Reshaping an antibody interface with a YfiR family protein

The starting design is an antibody Fv that sits across helices, a strand and an adjoining loop of its target, a YfiR family protein from Flavobacteriales.

Target sequence: MYNKFKISFLLGLVILFKSSITFSQMDPAKALKMKMKGMYLYQFAKNVYWPSDYNTGDFSVGIFGSKDLFNLLNTTFKDKVTGSQKIVWDFYETASDIKDCHLLFVCKEETNMISKVTKLIKQKTLLVTELADISNSSSSMINLLYVNSRLRYQLNKSESEKNNFKFKQKFADLAYSKI

Starting design: VH: QVQLVQSGAEVKKPGSSVKVSCKASGYTFTDYNIHWVRQAPGQGLEWIGYIYPDTGDTEYNQKFKDKATITADESTNTAYMELSSLRSEDTAVYYCAREENGVLYWGQGTLVTVSS VL: DIQMTQSPSTLSASVGDRVTITCSASSSNFLVHWYQQKPGKAPKLLIYTIEFLGSGVPARFSGSGSGTEFTLTISSLQPDDFATYYCHQEYRNRLTFGQGTKVEVK

A model of the two together, with the target as the first chain:
């Protein structure tokens, strides 16, 4: 009884210590990759002509698949705004948790769930994906990918316009590719 | 800890060549581009080109495409830049830099002096 | 073909001054970064993607801009801030730098 309790307490301490070390010693290169994804999501929010009913209240960005990305965005980007709207970051662990939001980022880990996600958001949300190529999904409106270690974005202008999301021309001109 | 350590200063005669090394440590060498940038004395920064070590893909500034050759050796985590047909105006500090999402993280620089 | 035009080329300032450096790009971009360089040292990241502070960069530094016009601001210049500053952008896999702005003691 006593030794079992001591062992459980020591294991709990080790787990807490590992968790603290892991969070405080995140690889700087990995942290920068997540910050760059956040920067792009922020630019996407700022470079779309949103329908008029999207211009009131907070601007909601959902993150599906990466708790680490959400935690970084929710701390590093907490004071960012688009126009007069405060940007609020939300995390979704499963597809069924997804709520109405302006912009939803489906992380690479959840690319197999895009078809289900599309049915849940029903053209109300700008869908941002992390596919090998945007053509791998007819529903993706913006796709993030790496090209020779550079984070780039691709646009599906026709799909976004079907959902009443129109890209600013300067932003569209900077895309890696468009379909 | 991420580091880029460059080879030491070189003094070269006109018409010769030089090969500058850039040894990477503290990260997966093949995951990131290595760029080369020069800075002539009292001048600004000038992009030369890059290599993506995973594929060996390179791109060059047109100004340097016949001057510089960029290579990488995965087995030693080292990038190289060779400058050919050196002239006095090639005297500069040459930097290697790891690129992450368009942002550069620099080595310490290598002074190449070309004089008779 | 990418042009980055930085102004001023040289700026004389005193400790405590507000310093503003501008950079103009020949084409619209948001992949615009700022570097600080001290004599004999490699450039050091200061601001990435227009407005985000690099790791360990003091809060007196800020970046702003959009389209083709970008600004680096030092709200209250400190002795450690006398250096040369470069803007930089990526466009279609090509990198370009501004000519640099030397901030020197008045």
């Amino acid at each position: 009884m006593y030794n079992k309790f001591k062992i459980s307490f020591l294991l709990g301490l080790v787990i807490l210590f590992k968790s603290s070390i892991t969070f405080s010693q995140m690889d700087p290169a990995k942290a920068l990759k997540m910050k760059m994804k956040g920067m792009y999501l922020y630019q996407f929010a700022k470079n779309v002509y949103w329908p008029s009913d999207y211009n009131t209240g907070d601007f909601s960005v959902g993150i599906f698949g990466s708790k680490d990305l959400f935690n970084l965005l929710n701390t590093t980007f907490k004071d960012k705004v688009t126009g007069s709207q405060k940007i609020v970051w939300d995390f979704y662990e499963t597809a069924s948790d997804i709520k109405d939001c302006h912009l939803l980022f489906v992380c690479k880990e959840e690319t197999n769930m895009i078809s289900k996600v599309t049915k849940l958001i029903k053209q109300k949300t700008l869908l941002v994906t992390e596919l090998a190529d945007i053509s791998n999904s007819s529903s993706s409106m913006i796709n993030l990918l790496y090209v020779n270690s550079r984070l780039r974005y691709q646009l599906n202008k026709s799909e976004s316009e079907k959902n009443n999301f129109k890209f600013k021309q300067k932003f569209a001109d900077l895309a890696y590719s468009k379909i | 800890q991420v580091q880029l350590v460059q080879s030491g200063a070189e003094v070269k005669k006109p018409g010769s060549s030089v090969k500058v090394s850039c040894k990477a440590s503290g990260y997966t060498f093949t995951d990131y581009n290595i760029h080369w940038v020069r800075q002539a004395p009292g001048q600004g920064l000038e992009w030369i080109g890059y290599i993506y070590p995973d594929t060996g893909d390179t791109e060059y500034n047109q100004k340097f495409k016949d001057k510089a050759t960029i290579t990488a050796d995965e087995s030693t985590n080292t990038a190289y830049m060779e400058l050919s047909s050196l002239r006095s105006e090639d005297t500069a500090v040459y930097y290697c830099a790891r690129e992450e999402n368009g942002v550069l993280y620099w080595g310490q620089g290598t002074l190449v002096t070309v004089s008779s | 073909d990418i042009q980055m035009t930085q102004s001023p080329s040289t700026l004389s300032a005193s400790v405590g001054d507000r310093v503003t450096i501008t950079c103009s790009a020949s084409s619209s971009n948001f992949l615009v970064h700022w570097y600080q360089q001290k004599p004999g040292k490699a450039p050091k990241l200061l601001i990435y993607t227009i407005e985000f502070l690099g790791s360990g960069v003091p809060a007196r530094f800020s970046g702003s801009g959009s389209g083709t016009e970008f600004t680096l601001t030092i709200s209250s210049l400190q002795p450690d801030d006398f250096a040369t500053y470069y803007c930089h952008q990526e466009y279609r896999n090509r990198l370009t730098f501004g000519q640099g702005t030397k901030v020197e003691v008045k």

Every structure and effect on binding here is a computational prediction, not a measurement. Numbering is sequential along each chain, and residues without a heavy-chain or light-chain label are the target's.

The light chain covers much of the helical surface, with light-chain F30 against M39, Y40, Q43, Y153 and L174. On the strand, heavy-chain E99 pairs with R150 and light-chain E90 with R152. Each variant is made from, and compared with, the best design so far, called the template.

Heavy-chain E99D: predicted binding improves greatly over the starting design. Aspartate, one methylene shorter than glutamate, keeps the packing and salt bridge with R150. Elsewhere, heavy-chain N33 and heavy-chain H35 lose hydrogen bonds to N148 and R150, respectively, so the contacts do not explain the gain. This variant becomes the template.

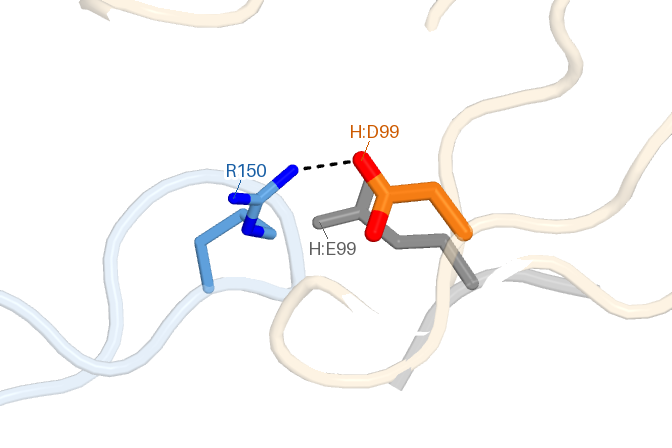
Heavy-chain E99D beside R150, with the old side chain gray, the new one orange and the target's residues blue. Here and below, any dashes link polar atoms that lie close in one sampled model; the description keeps to bonds found in a majority of the models.

Once heavy-chain D31Y, light-chain F52L and light-chain E90D are in place, the antibody is predicted to bind more tightly. The tyrosine's backbone hydrogen-bonds to S149, which its predecessor only grazes. The leucine lies against K35 and M39, giving up the phenylalanine's contacts with Y42, F77 and K80, while the shortened acid retains the template's salt bridges to R150 and R152. No swap can be credited alone, and all three carry forward.

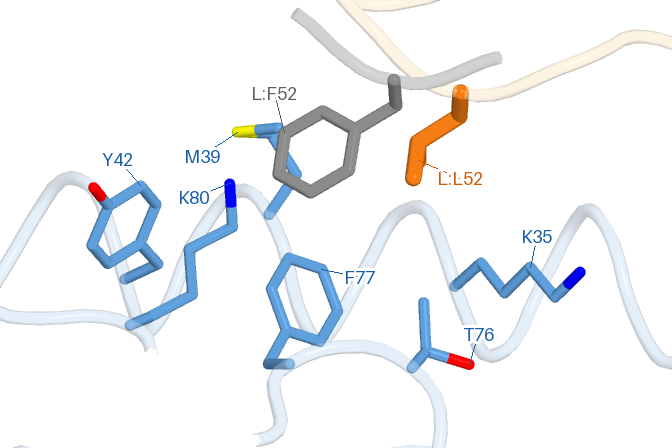
Light-chain F52L among K35, M39, Y42, F77 and K80.

Upon heavy-chain Y50H and light-chain D90Q, the complex is expected to form far less readily. In the template, the tyrosine only brushes N148, whereas the aspartate pairs with R150 and R152. Neutralizing that acid is a plausible cause, but the variant cannot be placed reliably on the target, and neither swap is isolated.

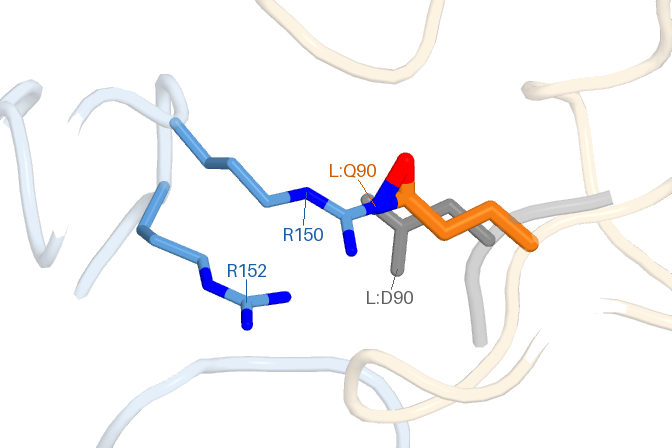
Light-chain D90Q with R150 and R152.

Heavy-chain E100L with heavy-chain G102D: modelled binding improves over the template. Leucine packs against A29 and L32, where glutamate hardly reaches A29, and aspartate adds a salt bridge to R152 from a position with no lasting contact before. Either may help, since one matches a nonpolar patch and the other a positive charge. Although heavy-chain D99 loses its salt bridge to R150, both swaps enter the template.

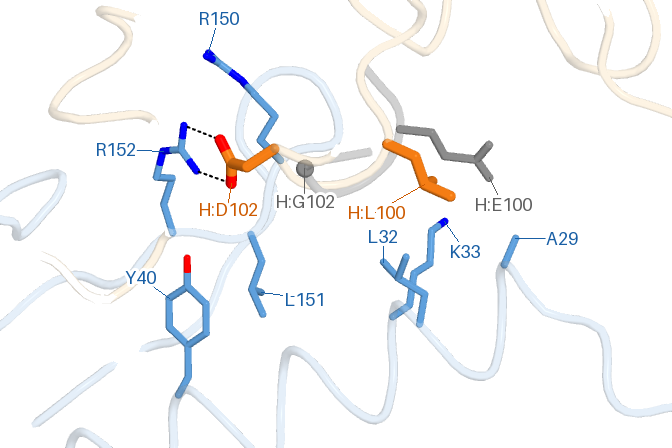
Heavy-chain E100L and heavy-chain G102D near A29, L32, R150 and R152.

With heavy-chain Y52K and light-chain Y91D, the antibody is predicted to bind far more loosely. The lysine preserves packing with N148 and adds a hydrogen bond to it, but the aspartate loses the tyrosine's contact with L174. Trading a ring for a charge beside that leucine may be costly, though the lysine could also contribute.

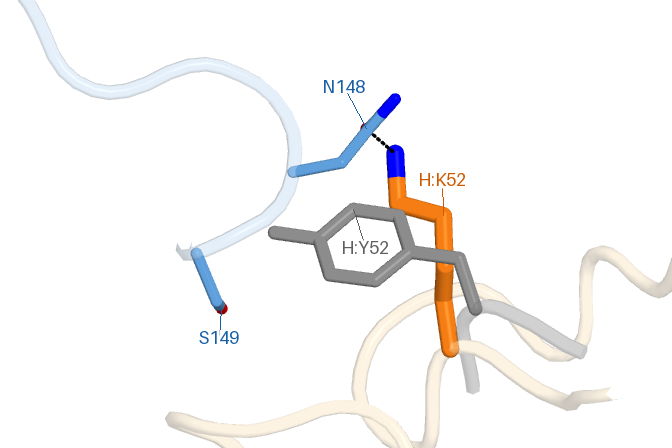
Heavy-chain Y52K beside N148 and S149.

After heavy-chain Y105D and light-chain Y91K, the complex is expected to form less readily. The aspartate gives up a glancing contact with L32, while the lysine still reaches L174. Both swaps put charge near nonpolar target residues, which may explain the decline.

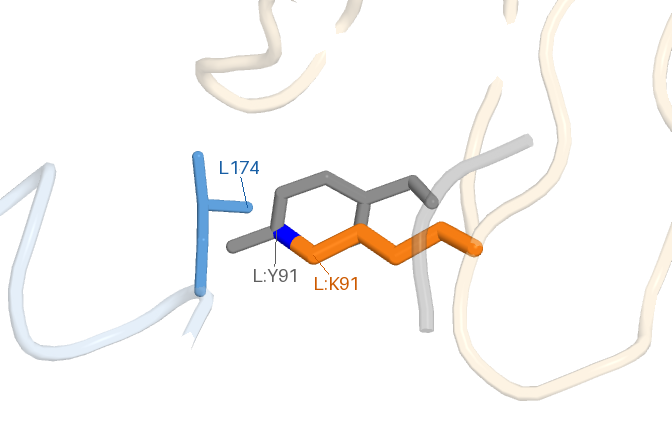
Light-chain Y91K beside L174.

Heavy-chain Y105H, light-chain N29R and light-chain Y91V: predicted binding deteriorates sharply. In the template, heavy-chain Y105 skims L32, light-chain N29 skims L174, and light-chain Y91 rests against L174. The variant has no dependable modelled position, leaving its contacts and the cause unknown.

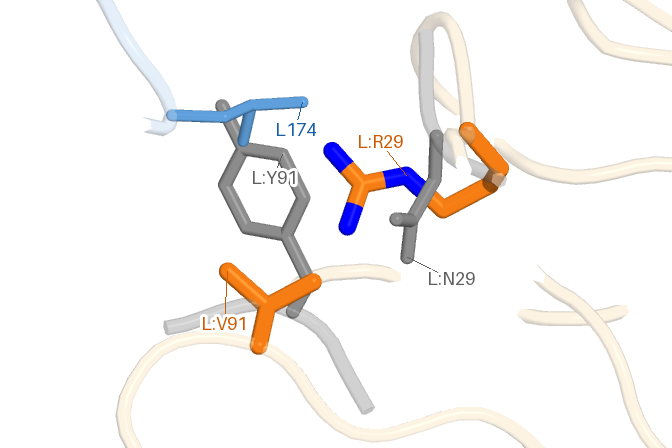
Light-chain N29R and light-chain Y91V with L174.

Once heavy-chain Y31S, heavy-chain N33P and heavy-chain N101D are introduced, the antibody is predicted to bind much more loosely. Serine keeps the backbone hydrogen bond to S149, and proline, like the asparagine before it, scarcely meets R150. The aspartate gains a salt bridge to K33 but lacks the former hydrogen bond to the L151 backbone. That loss, or proline's constraint on its loop, might be responsible.

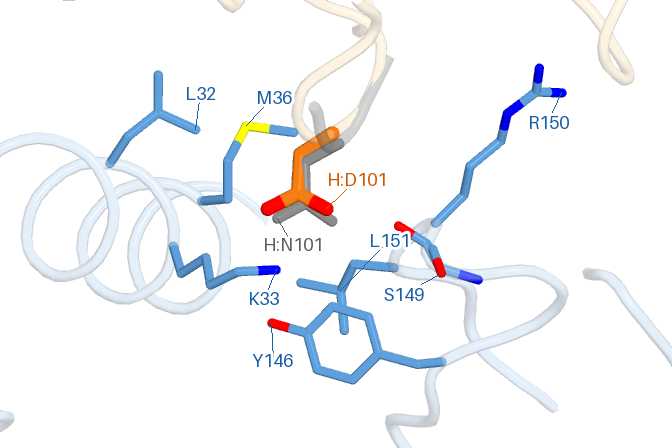
Heavy-chain N101D among L32, K33, M36 and L151.

Upon heavy-chain Y52F and light-chain L52F, the modelled complex forms less readily. The heavy-chain ring still meets N148 without its hydroxyl. The light-chain leucine, which by now touches K35, M39 and F77, gives way to a ring against F77 and K80, and heavy-chain N101 loses its bond to L151. The smaller leucine may fit better, but the swaps' effects cannot be separated.

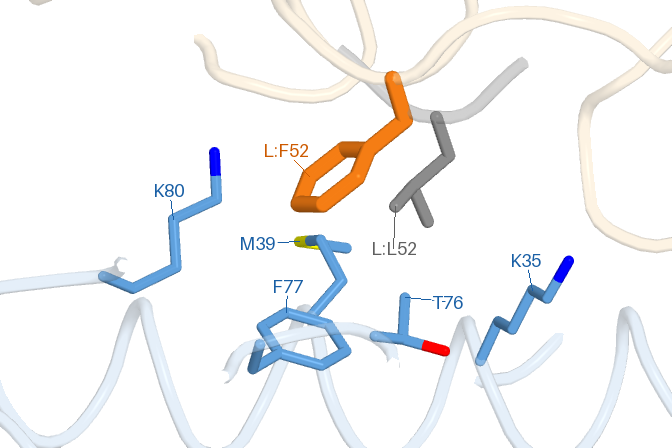
Light-chain L52F among K35, M39, F77 and K80.

Light-chain R92V: predicted binding holds roughly steady. Arginine only grazes D173, whereas valine settles against L174. The added nonpolar contact brings no clear benefit, and the template keeps arginine.

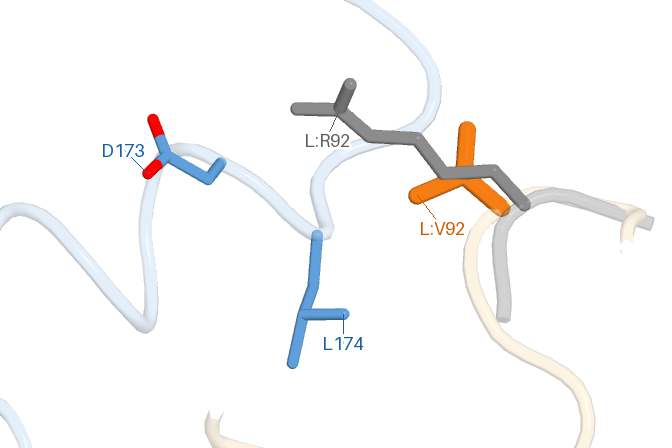
Light-chain R92V beside D173 and L174.

With light-chain F30P in place, the antibody is expected to bind far more loosely. The phenylalanine nestles among Y40, Q43, Y153 and L174, while the proline variant yields no trustworthy placement. Proline probably cannot fill this largely aromatic and nonpolar site, and it may also distort the loop.

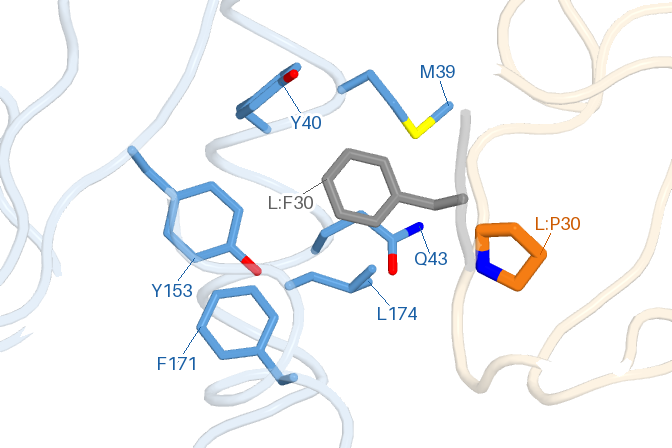
Light-chain F30P, laid onto the earlier design's pose, with Y40, Q43, Y153 and L174.

Following light-chain E51H, the complex is predicted to form less readily. Glutamate lies against M39 and forms a salt bridge with K80. Histidine touches both but, being mostly neutral, does not replace the charge pair, which suggests that the acid matters. Light-chain L52 also loses contact with M39.

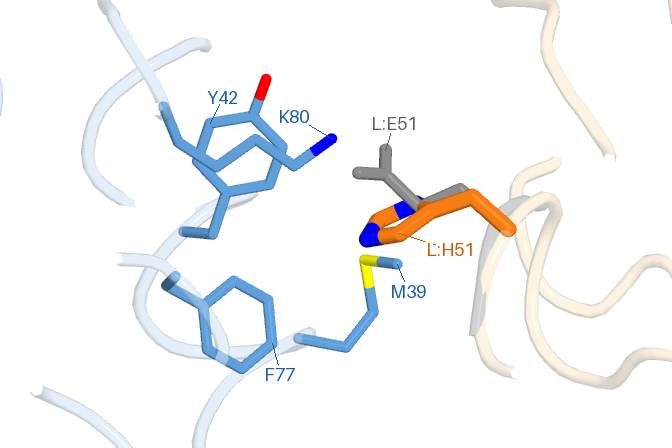
Light-chain E51H among M39, Y42, F77 and K80.

Light-chain T49M: computed binding stays about level with the template. Methionine keeps threonine's contacts with M36 and M39 and extends to Y40, while light-chain L31 loses its own contact with Y40. Gain and loss may cancel, and the threonine stays.

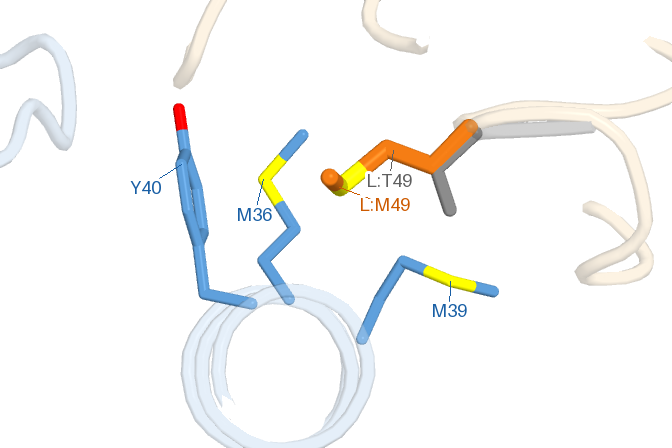
Light-chain T49M beside M36, M39 and Y40.

Once heavy-chain Y31G, heavy-chain D99S and heavy-chain V103I are made, the antibody is predicted to bind much more loosely. Glycine retains the backbone bond to S149, and isoleucine retains valine's contact with L32. Serine, however, hardly reaches R150, against which the aspartate packs, and heavy-chain L100 loses A29 and L32. Either loss could contribute.

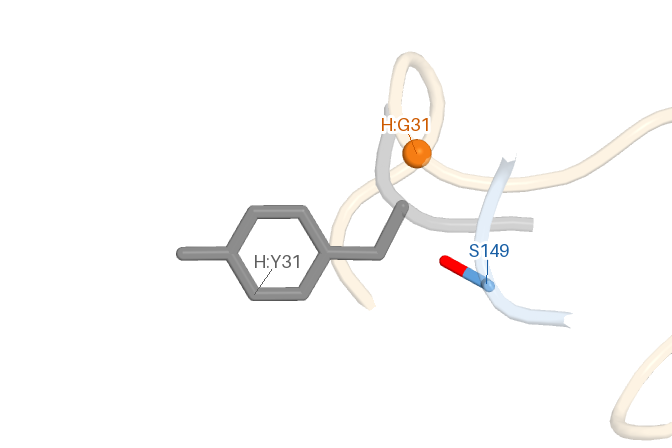
Heavy-chain Y31G beside S149.

Upon light-chain D90F, the complex is expected to form less readily. The salt bridge to R152 disappears and the ring leans on R150, which loses its contact with heavy-chain D99. Packing appears to be a poor substitute for negative charge beside these arginines.

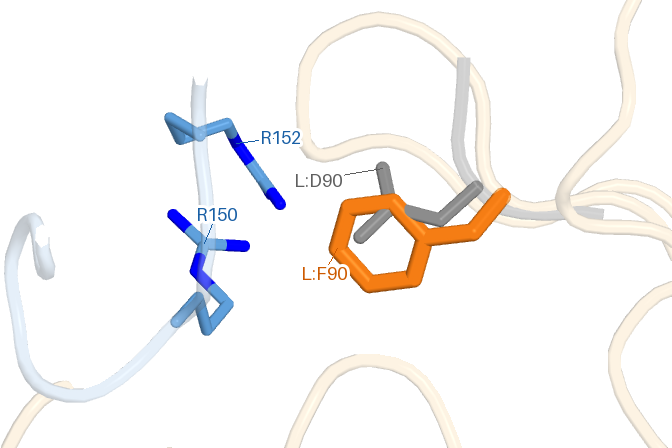
Light-chain D90F with R150 and R152.

Heavy-chain N101D alone: predicted binding is about unchanged, and the template keeps asparagine. Aspartate, similar in shape, preserves both the M36 contact and the hydrogen bond to the L151 backbone. The earlier large decline involving this swap therefore probably depends on its companions.

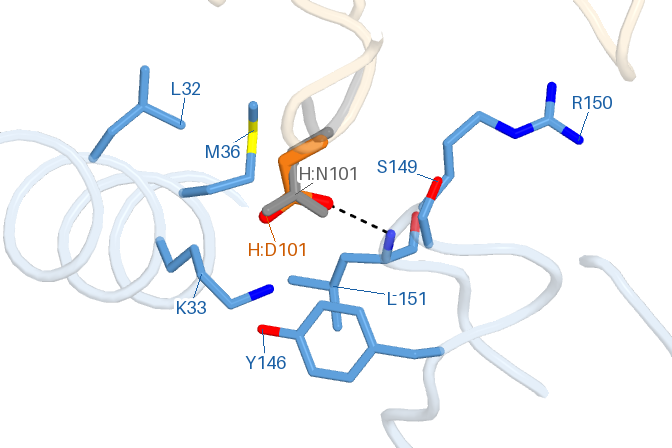
Heavy-chain N101D near M36 and L151.

The best design overall is the fourth variant, predicted to bind far better than the start, with a confidently modelled interface. It carries the heavy-chain swaps D31Y, E99D, E100L and G102D and the light-chain swaps F52L and E90D.

Final design: VH: QVQLVQSGAEVKKPGSSVKVSCKASGYTFTYYNIHWVRQAPGQGLEWIGYIYPDTGDTEYNQKFKDKATITADESTNTAYMELSSLRSEDTAVYYCARDLNDVLYWGQGTLVTVSS VL: DIQMTQSPSTLSASVGDRVTITCSASSSNFLVHWYQQKPGKAPKLLIYTIELLGSGVPARFSGSGSGTEFTLTISSLQPDDFATYYCHQDYRNRLTFGQGTKVEVK

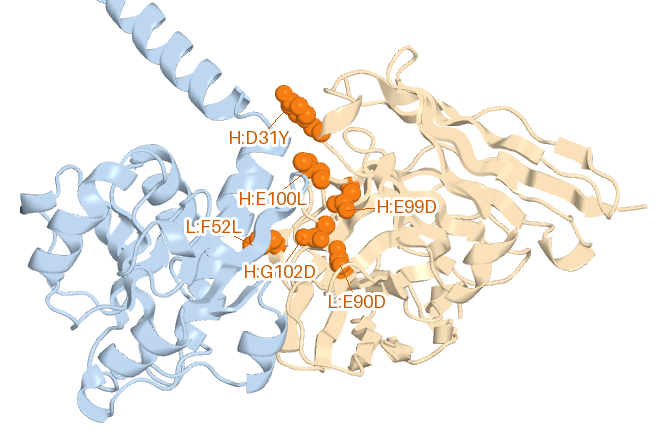
The final complex, with the target pale blue, the antibody pale orange and side chains that differ from the start as orange spheres.

Against this target, the predictions favor short acids around R150 and R152. Heavy-chain D99 is the only gain traced to a single swap, light-chain D90 outperforms phenylalanine, and heavy-chain D102 belongs to a favorable pair of swaps. Another acid, light-chain E51, suits K80, while asparagine or aspartate at heavy-chain 101 can engage the L151 backbone.

Over the helices, the predictions favor nonpolar side chains, most clearly the ring of light-chain F30 among Y40, Y153 and L174. Combined swaps give more tentative support to heavy-chain L100 on A29 and L32, light-chain L52 on M39, and light-chain Y91 on L174. They argue against proline at light-chain 30, against removing the acids that face R150, R152 and K80, and, less certainly, against charge at light-chain 91.